An isoleucine near the N-terminus of endoribonuclease YbeY, from the Parcubacteria group, marked the site studied here. It lay on a strand that paired with the C-terminal strand of a 74-residue minibinder, beside the binder's second and third helices. All structures and binding effects described here were computed, not measured.

Target: MAIVLNNSKMKVDIRGAGGVLSKALTRLKKRRIFKKKNYPITVVFVSGEESRKLNKAHRQKNKPTNVLSFDYEASGELILCPEVIRKEAKKAGNSVKKQTAWMIVHGLVHLSGLHHDQSGKKAEKAEKLEESVLASLGFK

Starting binder: SAQELLAEFRKLYEEEKAKGRPSDPEKRRQAVLRLARVFFKVQAFPEVSDEDKKEAARKFVEFAKSQGFEVELV

Predicted structure:
């Protein structure tokens, strides 16, 4: 059972985010990229301050970040910061809706075990997969 | 154990519910996050039955909405 919670200070289309989560997961399972079964995934949109606290506690970076992924083995959690996502969408020339969808897809790929390393072929493969999934959901 | 985790969730749910709806939105935000942490553990625990997971989800959704936060079951 998946849950989407808006615990941020911004308006967020949680129904749309839930749709992206469901459709993206279906796509990744069909491609045999996401293989975990009975793996509930929760998406929580948080304030910049909560994102900063979590990022500092788990990544030792004292700043908010766009998405954090937590794999608890039998479940996963995606923590999104809409304040950061909005800023990055503007810089990238993307809609907030597209950028949010991308962060959900990125988080799912991370939970699948296909990690971006700092360089190399695995990072390029993960990014191409994310672009392909986004395109299949109607995002350009 | 599953029974201990469910008891922890139910206790926290009742404690947070008994506090009502604080006027400070940050207190409401933190209350929802505290309950969410235990709720996520319940959802992740294989030995918790599907029925108990669904009931915990209903209680969590009810509480989050009561504090003014939007939640969607997918």
């Amino acid at each position: 059972m998946a849950i989407v919670l808006n615990n941020s200070k911004m308006k967020v289309d949680i129904r749309g985010a839930g749709g992206v989560l469901s459709k993206a997961l279906t796509r990744l399972k069909k491609r045999r990229i996401f293989k975990k079964k009975n793996y509930p995934i929760t998406v929580v949109f948080v304030s910049g301050e909560e994102s900063r606290k979590l990022n500092k506690a788990h990544r030792q970076k004292n700043k908010p970040t766009n998405v954090l992924s937590f794999d608890y083995e039998a479940s996963g959690e995606l923590i999104l910061c809409p304040e950061v996502i909005r800023k990055e969408a503007k810089k990238a020339g993307n809609s907030v809706k597209k950028q949010t969808a991308w962060m959900i897809v990125h988080g799912l790929v991370h939970l699948s075990g296909l990690h971006h390393d700092q360089s190399g072929k695995k990072a390029e493969k993960a990014e191409k997969l994310e672009e392909s999934v986004l395109a299949s959901l109607g995002f350009k | 154990s599953a029974q201990e985790l469910l008891a922890e969730f139910r206790k926290l749910y009742e404690e947070e519910k008994a506090k009502g709806r604080p006027s400070d939105p940050e207190k409401r935000r933190q209350a929802v996050l505290r309950l969410a942490r235990v709720f996520f553990k319940v959802q992740a625990f294989p030995e918790v039955s599907d029925e108990d997971k669904k009931e915990a989800a209903r209680k969590f959704v009810e509480f989050a909405k009561s504090q003014g936060f939007e939640v969607e079951l997918v």

Each swap was made on the best design so far, called the template.

## Round 1: A64F

Against the template, A64F was predicted to be far worse. The helix 3 alanine had made no stable target contact, and with phenylalanine no reliable pose emerged. The ring probably had too little room.

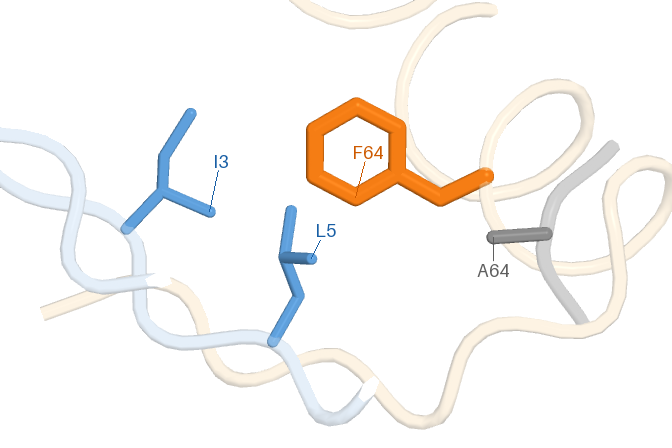
A64F near target I3 and L5, with the old side chain gray, the new one orange and target residues blue. In every panel, a dashed line is a polar contact in that particular model; the description keeps to bonds found in a majority of the models.

## Round 2: A44Q

There was reason to expect weaker binding from A44Q. In helix 2, alanine had grazed target A74 and S75, whereas glutamine rested on target Y72. Binder A57 and V61 gained contacts, but R29 and V32 lost theirs around target L5, N7 and K9, suggesting that the longer side chain unsettled the helix.

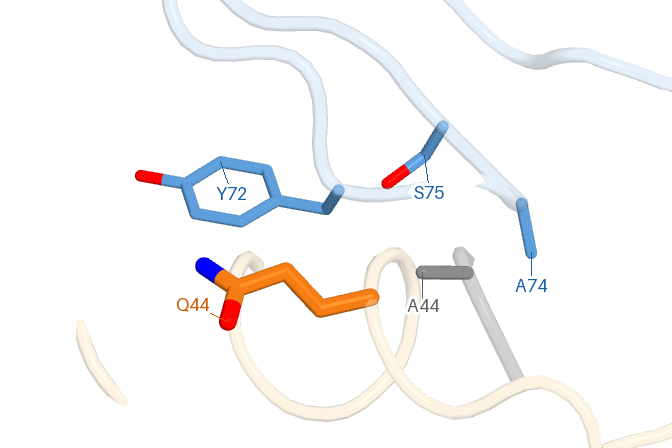
A44Q with target Y72, A74 and S75.

## Round 3: K54G

The K54G variant was predicted to bind about as tightly as the template. Its helix 3 lost a faint contact with target M1, and binder E72 lost its salt bridge to target R15. Neither seemed important.

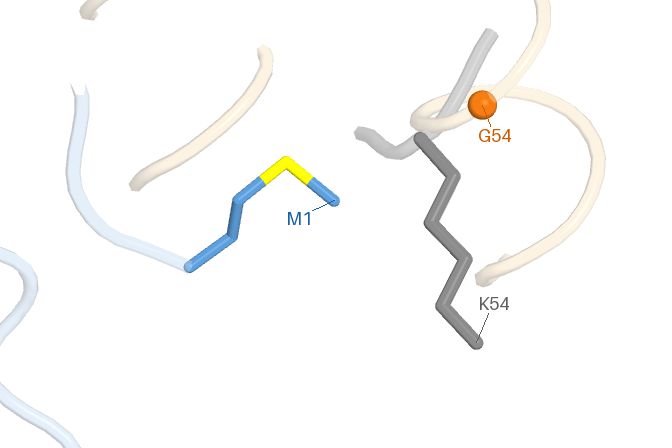
K54G beside target M1.

## Round 4: E72L

E72L outperformed the template in the prediction and was carried forward. Leucine kept this strand position's backbone hydrogen bond to target V4 and its packing against target I14, while contacts with target R15 and G18 disappeared from the interface. A nonpolar neighbor for I14 was plausibly worth more than the salt bridge to R15.

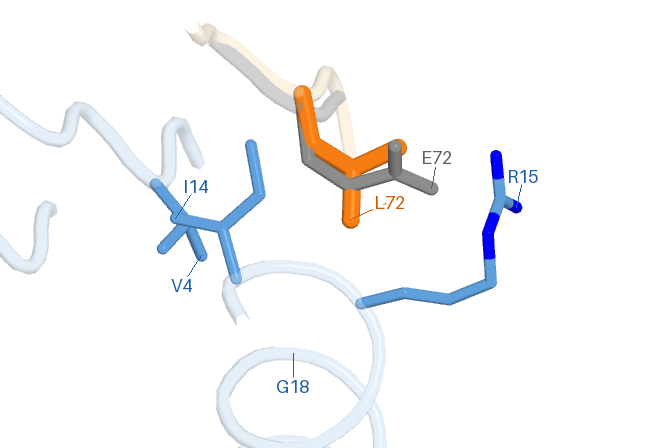
E72L with target V4, I14, R15 and G18.

## Round 5: V71W

V71W was expected to weaken binding. The strand valine had sat against target L5, but tryptophan only brushed target V4, L5 and I14. The binder shifted, and its R29 left target N7 for salt bridges with target E50 and E77. The indole was probably too large to preserve the original fit.

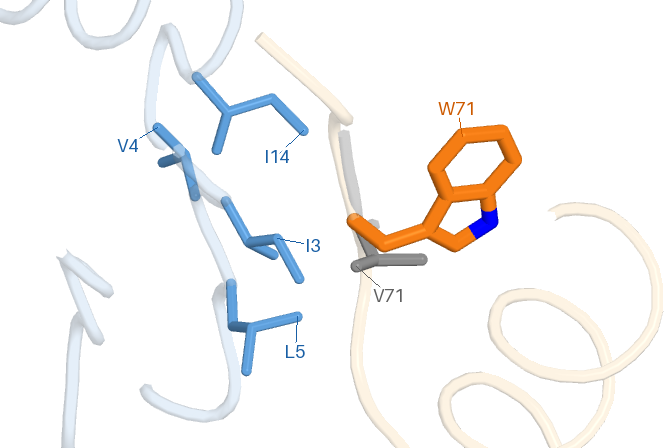
V71W with target I3, V4, L5 and I14.

## Round 6: L72W

The L72W variant was modelled as binding less tightly than the template. Tryptophan kept the backbone bond and reached target V4 and R15 as well as I14. However, binder V71 lost target L5 and binder L73 lost target M1, so the extra bulk may have displaced its strand neighbors.

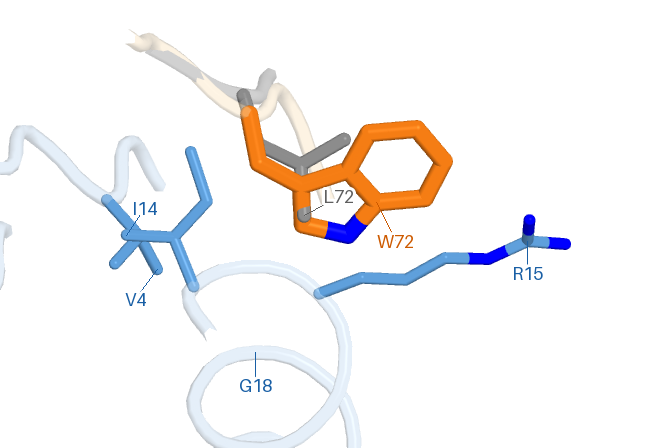
L72W with target V4, I14, R15 and G18.

## Round 7: V71Y

V71Y fell below the template in predicted binding. Like tryptophan, tyrosine traded firm contact with target L5 for glancing ones, and the pose moved, drawing binder R29 from target N7 toward E50 and E77. Both results suggested little room for a ring here.

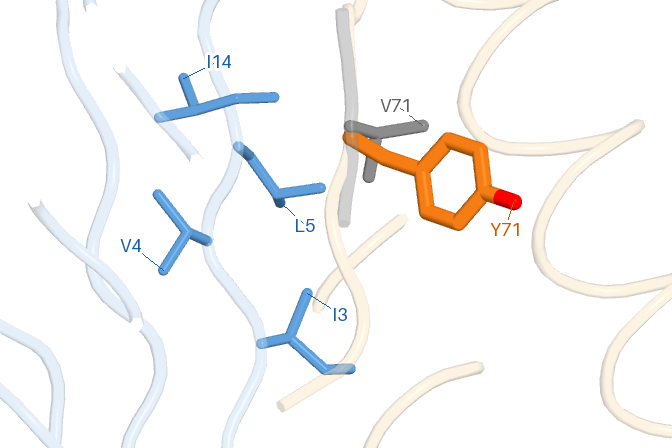
V71Y with target I3, V4, L5 and I14.

## Round 8: L73Q

L73Q was expected neither to strengthen nor to weaken binding. Both side chains lay against target M1, so this strand position apparently did not require a fully nonpolar residue.

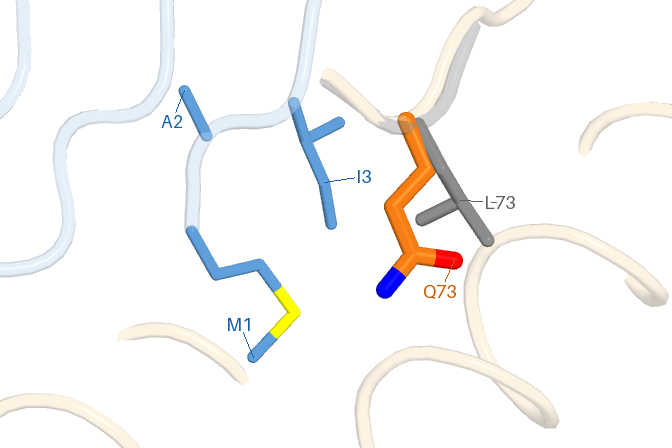
L73Q with target M1, A2 and I3.

## Round 9: K54R

The K54R variant had about the same predicted affinity as the template. Arginine met target M1 more fully than lysine had, and binder F40 gained contact with target I3. With glycine also neutral, this side chain seemed to contribute little.

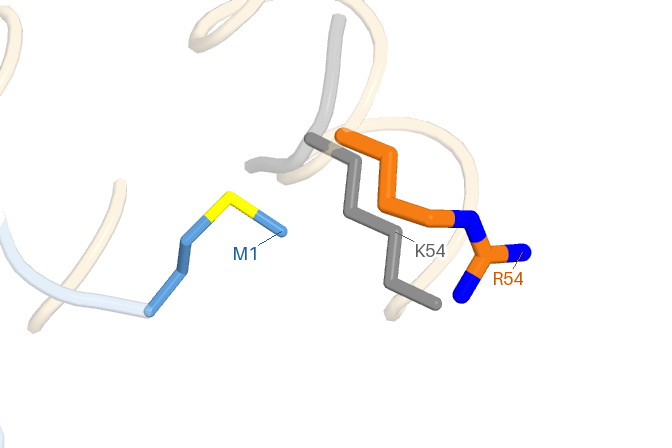
K54R beside target M1.

## Round 10: F60V

F60V was computed to be better than the template and replaced it. In helix 3, phenylalanine had pressed on target I3, which valine only skimmed, while binder Q43 gained a hydrogen bond to the backbone of target M1. Removing the ring may have let the target's N-terminus settle more comfortably.

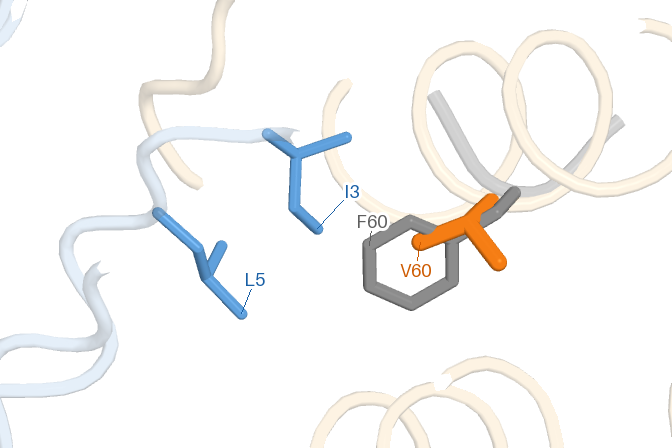
F60V with target I3 and L5.

## Round 11: F39V

There were grounds to expect weaker binding from F39V. This helix 2 ring had also covered target I3, and valine hardly reached it. Binder Q43 and A57 both lost their hold on target M1. With position 60 already trimmed, F39 probably supplied necessary hydrophobic cover.

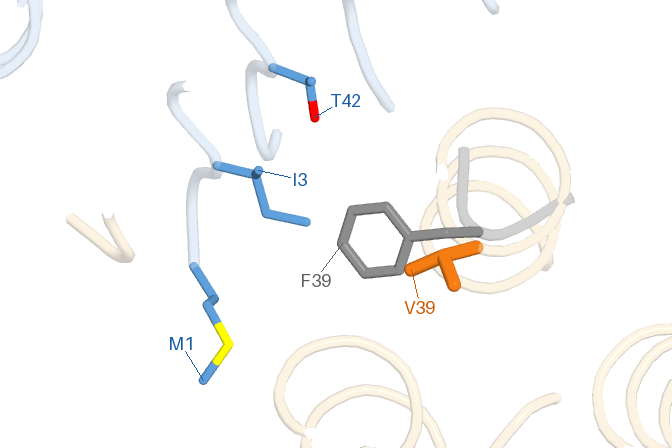
F39V with target M1, I3 and T42.

## Round 12: Q30L

The Q30L variant was predicted to bind much like the template. The helix 2 glutamine had been marginally in touch with target E50, and leucine made no lasting contact. Binder R29 lost its hydrogen bond to the backbone of target N7 and its contact with target K9, at no evident cost.

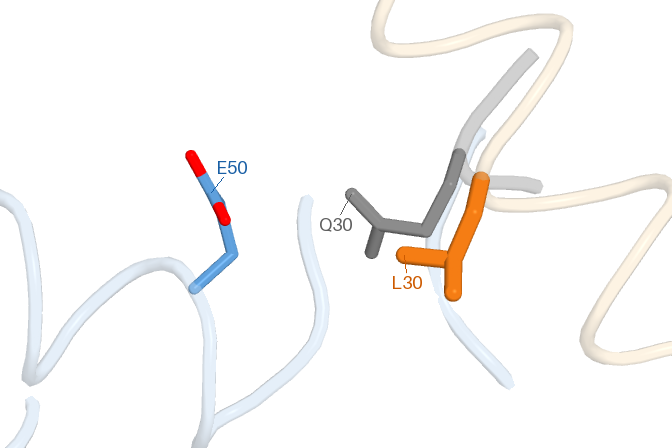
Q30L near target E50.

## Round 13: L33Y

Relative to the template, L33Y was computed to be worse. Both residues leaned on target E50 from helix 2. Binder R29 lost its bond to the backbone of target N7, but that loss had been harmless in round 12, so the contacts left the decline unexplained.

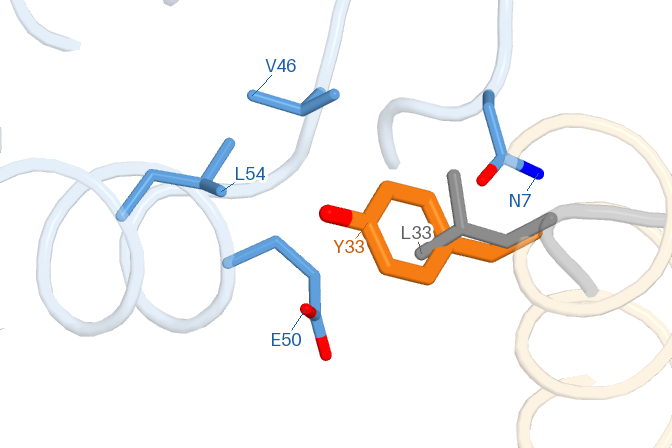
L33Y with target N7, V46, E50 and L54.

## Round 14: A64G

A64G was expected to make binding weaker. In this template, alanine lightly touched target L5, and glycine lost that contact. Glycine also tends to destabilize helices. Together with A64F, this suggested a space suited to a methyl group.

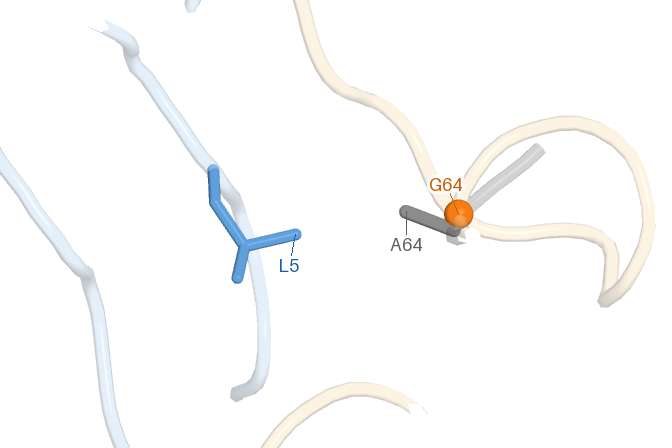
A64G near target L5.

## Round 15: F40V

The F40V variant was predicted to bind far more tightly than the template and took its place. Valine kept this helix 2 position's contacts with target T42 and E77, exchanged target V44 for Y72, and added a hydrogen bond from its backbone to target S75. Binder R37 gained a hydrogen bond to target Y72, and binder F39 reached target M1 and A2. The smaller side chain probably let the helix sit closer to the target's sheet.

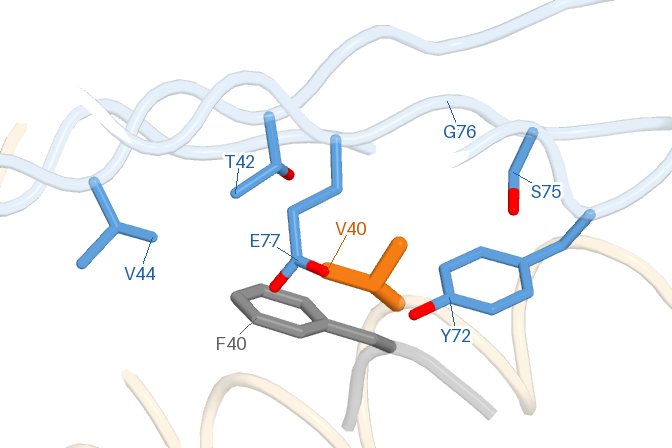
F40V with target T42, V44, Y72, S75, G76 and E77.

## Round 16: A44R

A44R was far worse than the template in the prediction. Alanine had by now nestled against target Y72 and A74, whereas arginine hydrogen-bonded to target N38 in a shifted pose, with binder R29 pulled off target N7. As with glutamine, a long side chain seemed to disturb the seating of helix 2.

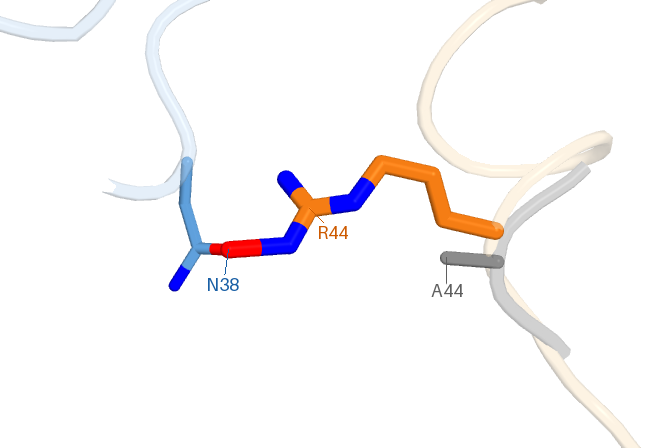
A44R with target N38, with the old binder laid onto the new pose.

## Round 17: A57R

There was reason to expect much weaker binding from A57R. The helix 3 alanine had lain against target M1, but arginine found no consistent partner. The binder moved, and its R29 again abandoned target N7 for E50 and E77. A long, charged side chain probably could not fit beside the methionine.

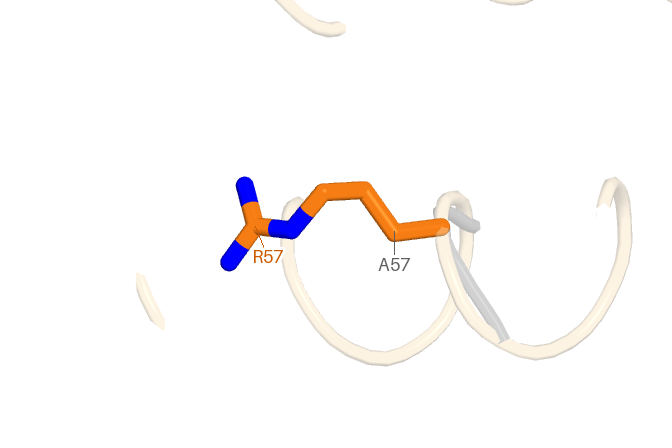
A57R, with the old binder laid onto the new pose and no target residue close enough to draw.

## The final design

The best design carried E72L+F60V+F40V. It was predicted to bind far better than the starting binder, with a confidently modelled interface.

Final binder: SAQELLAEFRKLYEEEKAKGRPSDPEKRRQAVLRLARVFVKVQAFPEVSDEDKKEAARKVVEFAKSQGFEVLLV

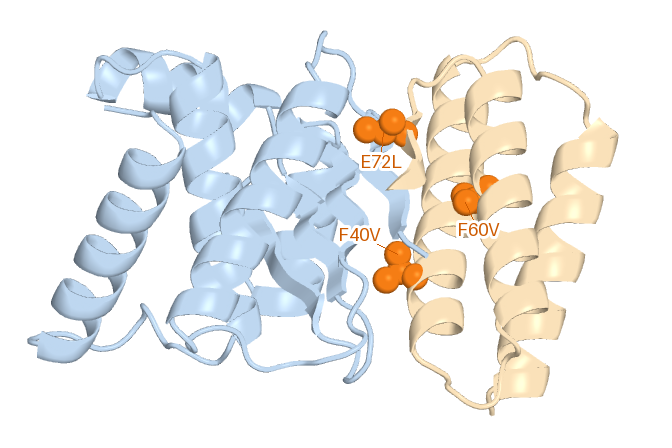
The whole final complex, with the target pale blue, the binder pale orange and side chains that differ from the start as orange spheres.

The predictions favored a binder strand whose residues 70, 72 and 74 formed backbone bonds with target N6, V4 and A2. On that strand, they preferred a compact valine at 71 against target L5 and a medium-sized hydrophobe at 72 against target I14. Target I3 was best served by an aromatic ring at binder 39 and a smaller valine at 60. Valine at binder 40 and alanine at 44 suited the surface around target Y72, while alanines at binder 57 and 64 suited target M1 and L5. Binder positions 30, 54 and 73 tolerated the swaps tried.

The predictions disfavored aromatic rings at binder 33, 40, 60, 64, 71 and 72, long side chains at 44 and 57, and trimming at 39 or 64. New salt bridges from binder R29 to target E50 and E77 accompanied only displaced, poorer designs. Overall, the models favored a close fit along the target's N-terminal strand over added bulk or charge.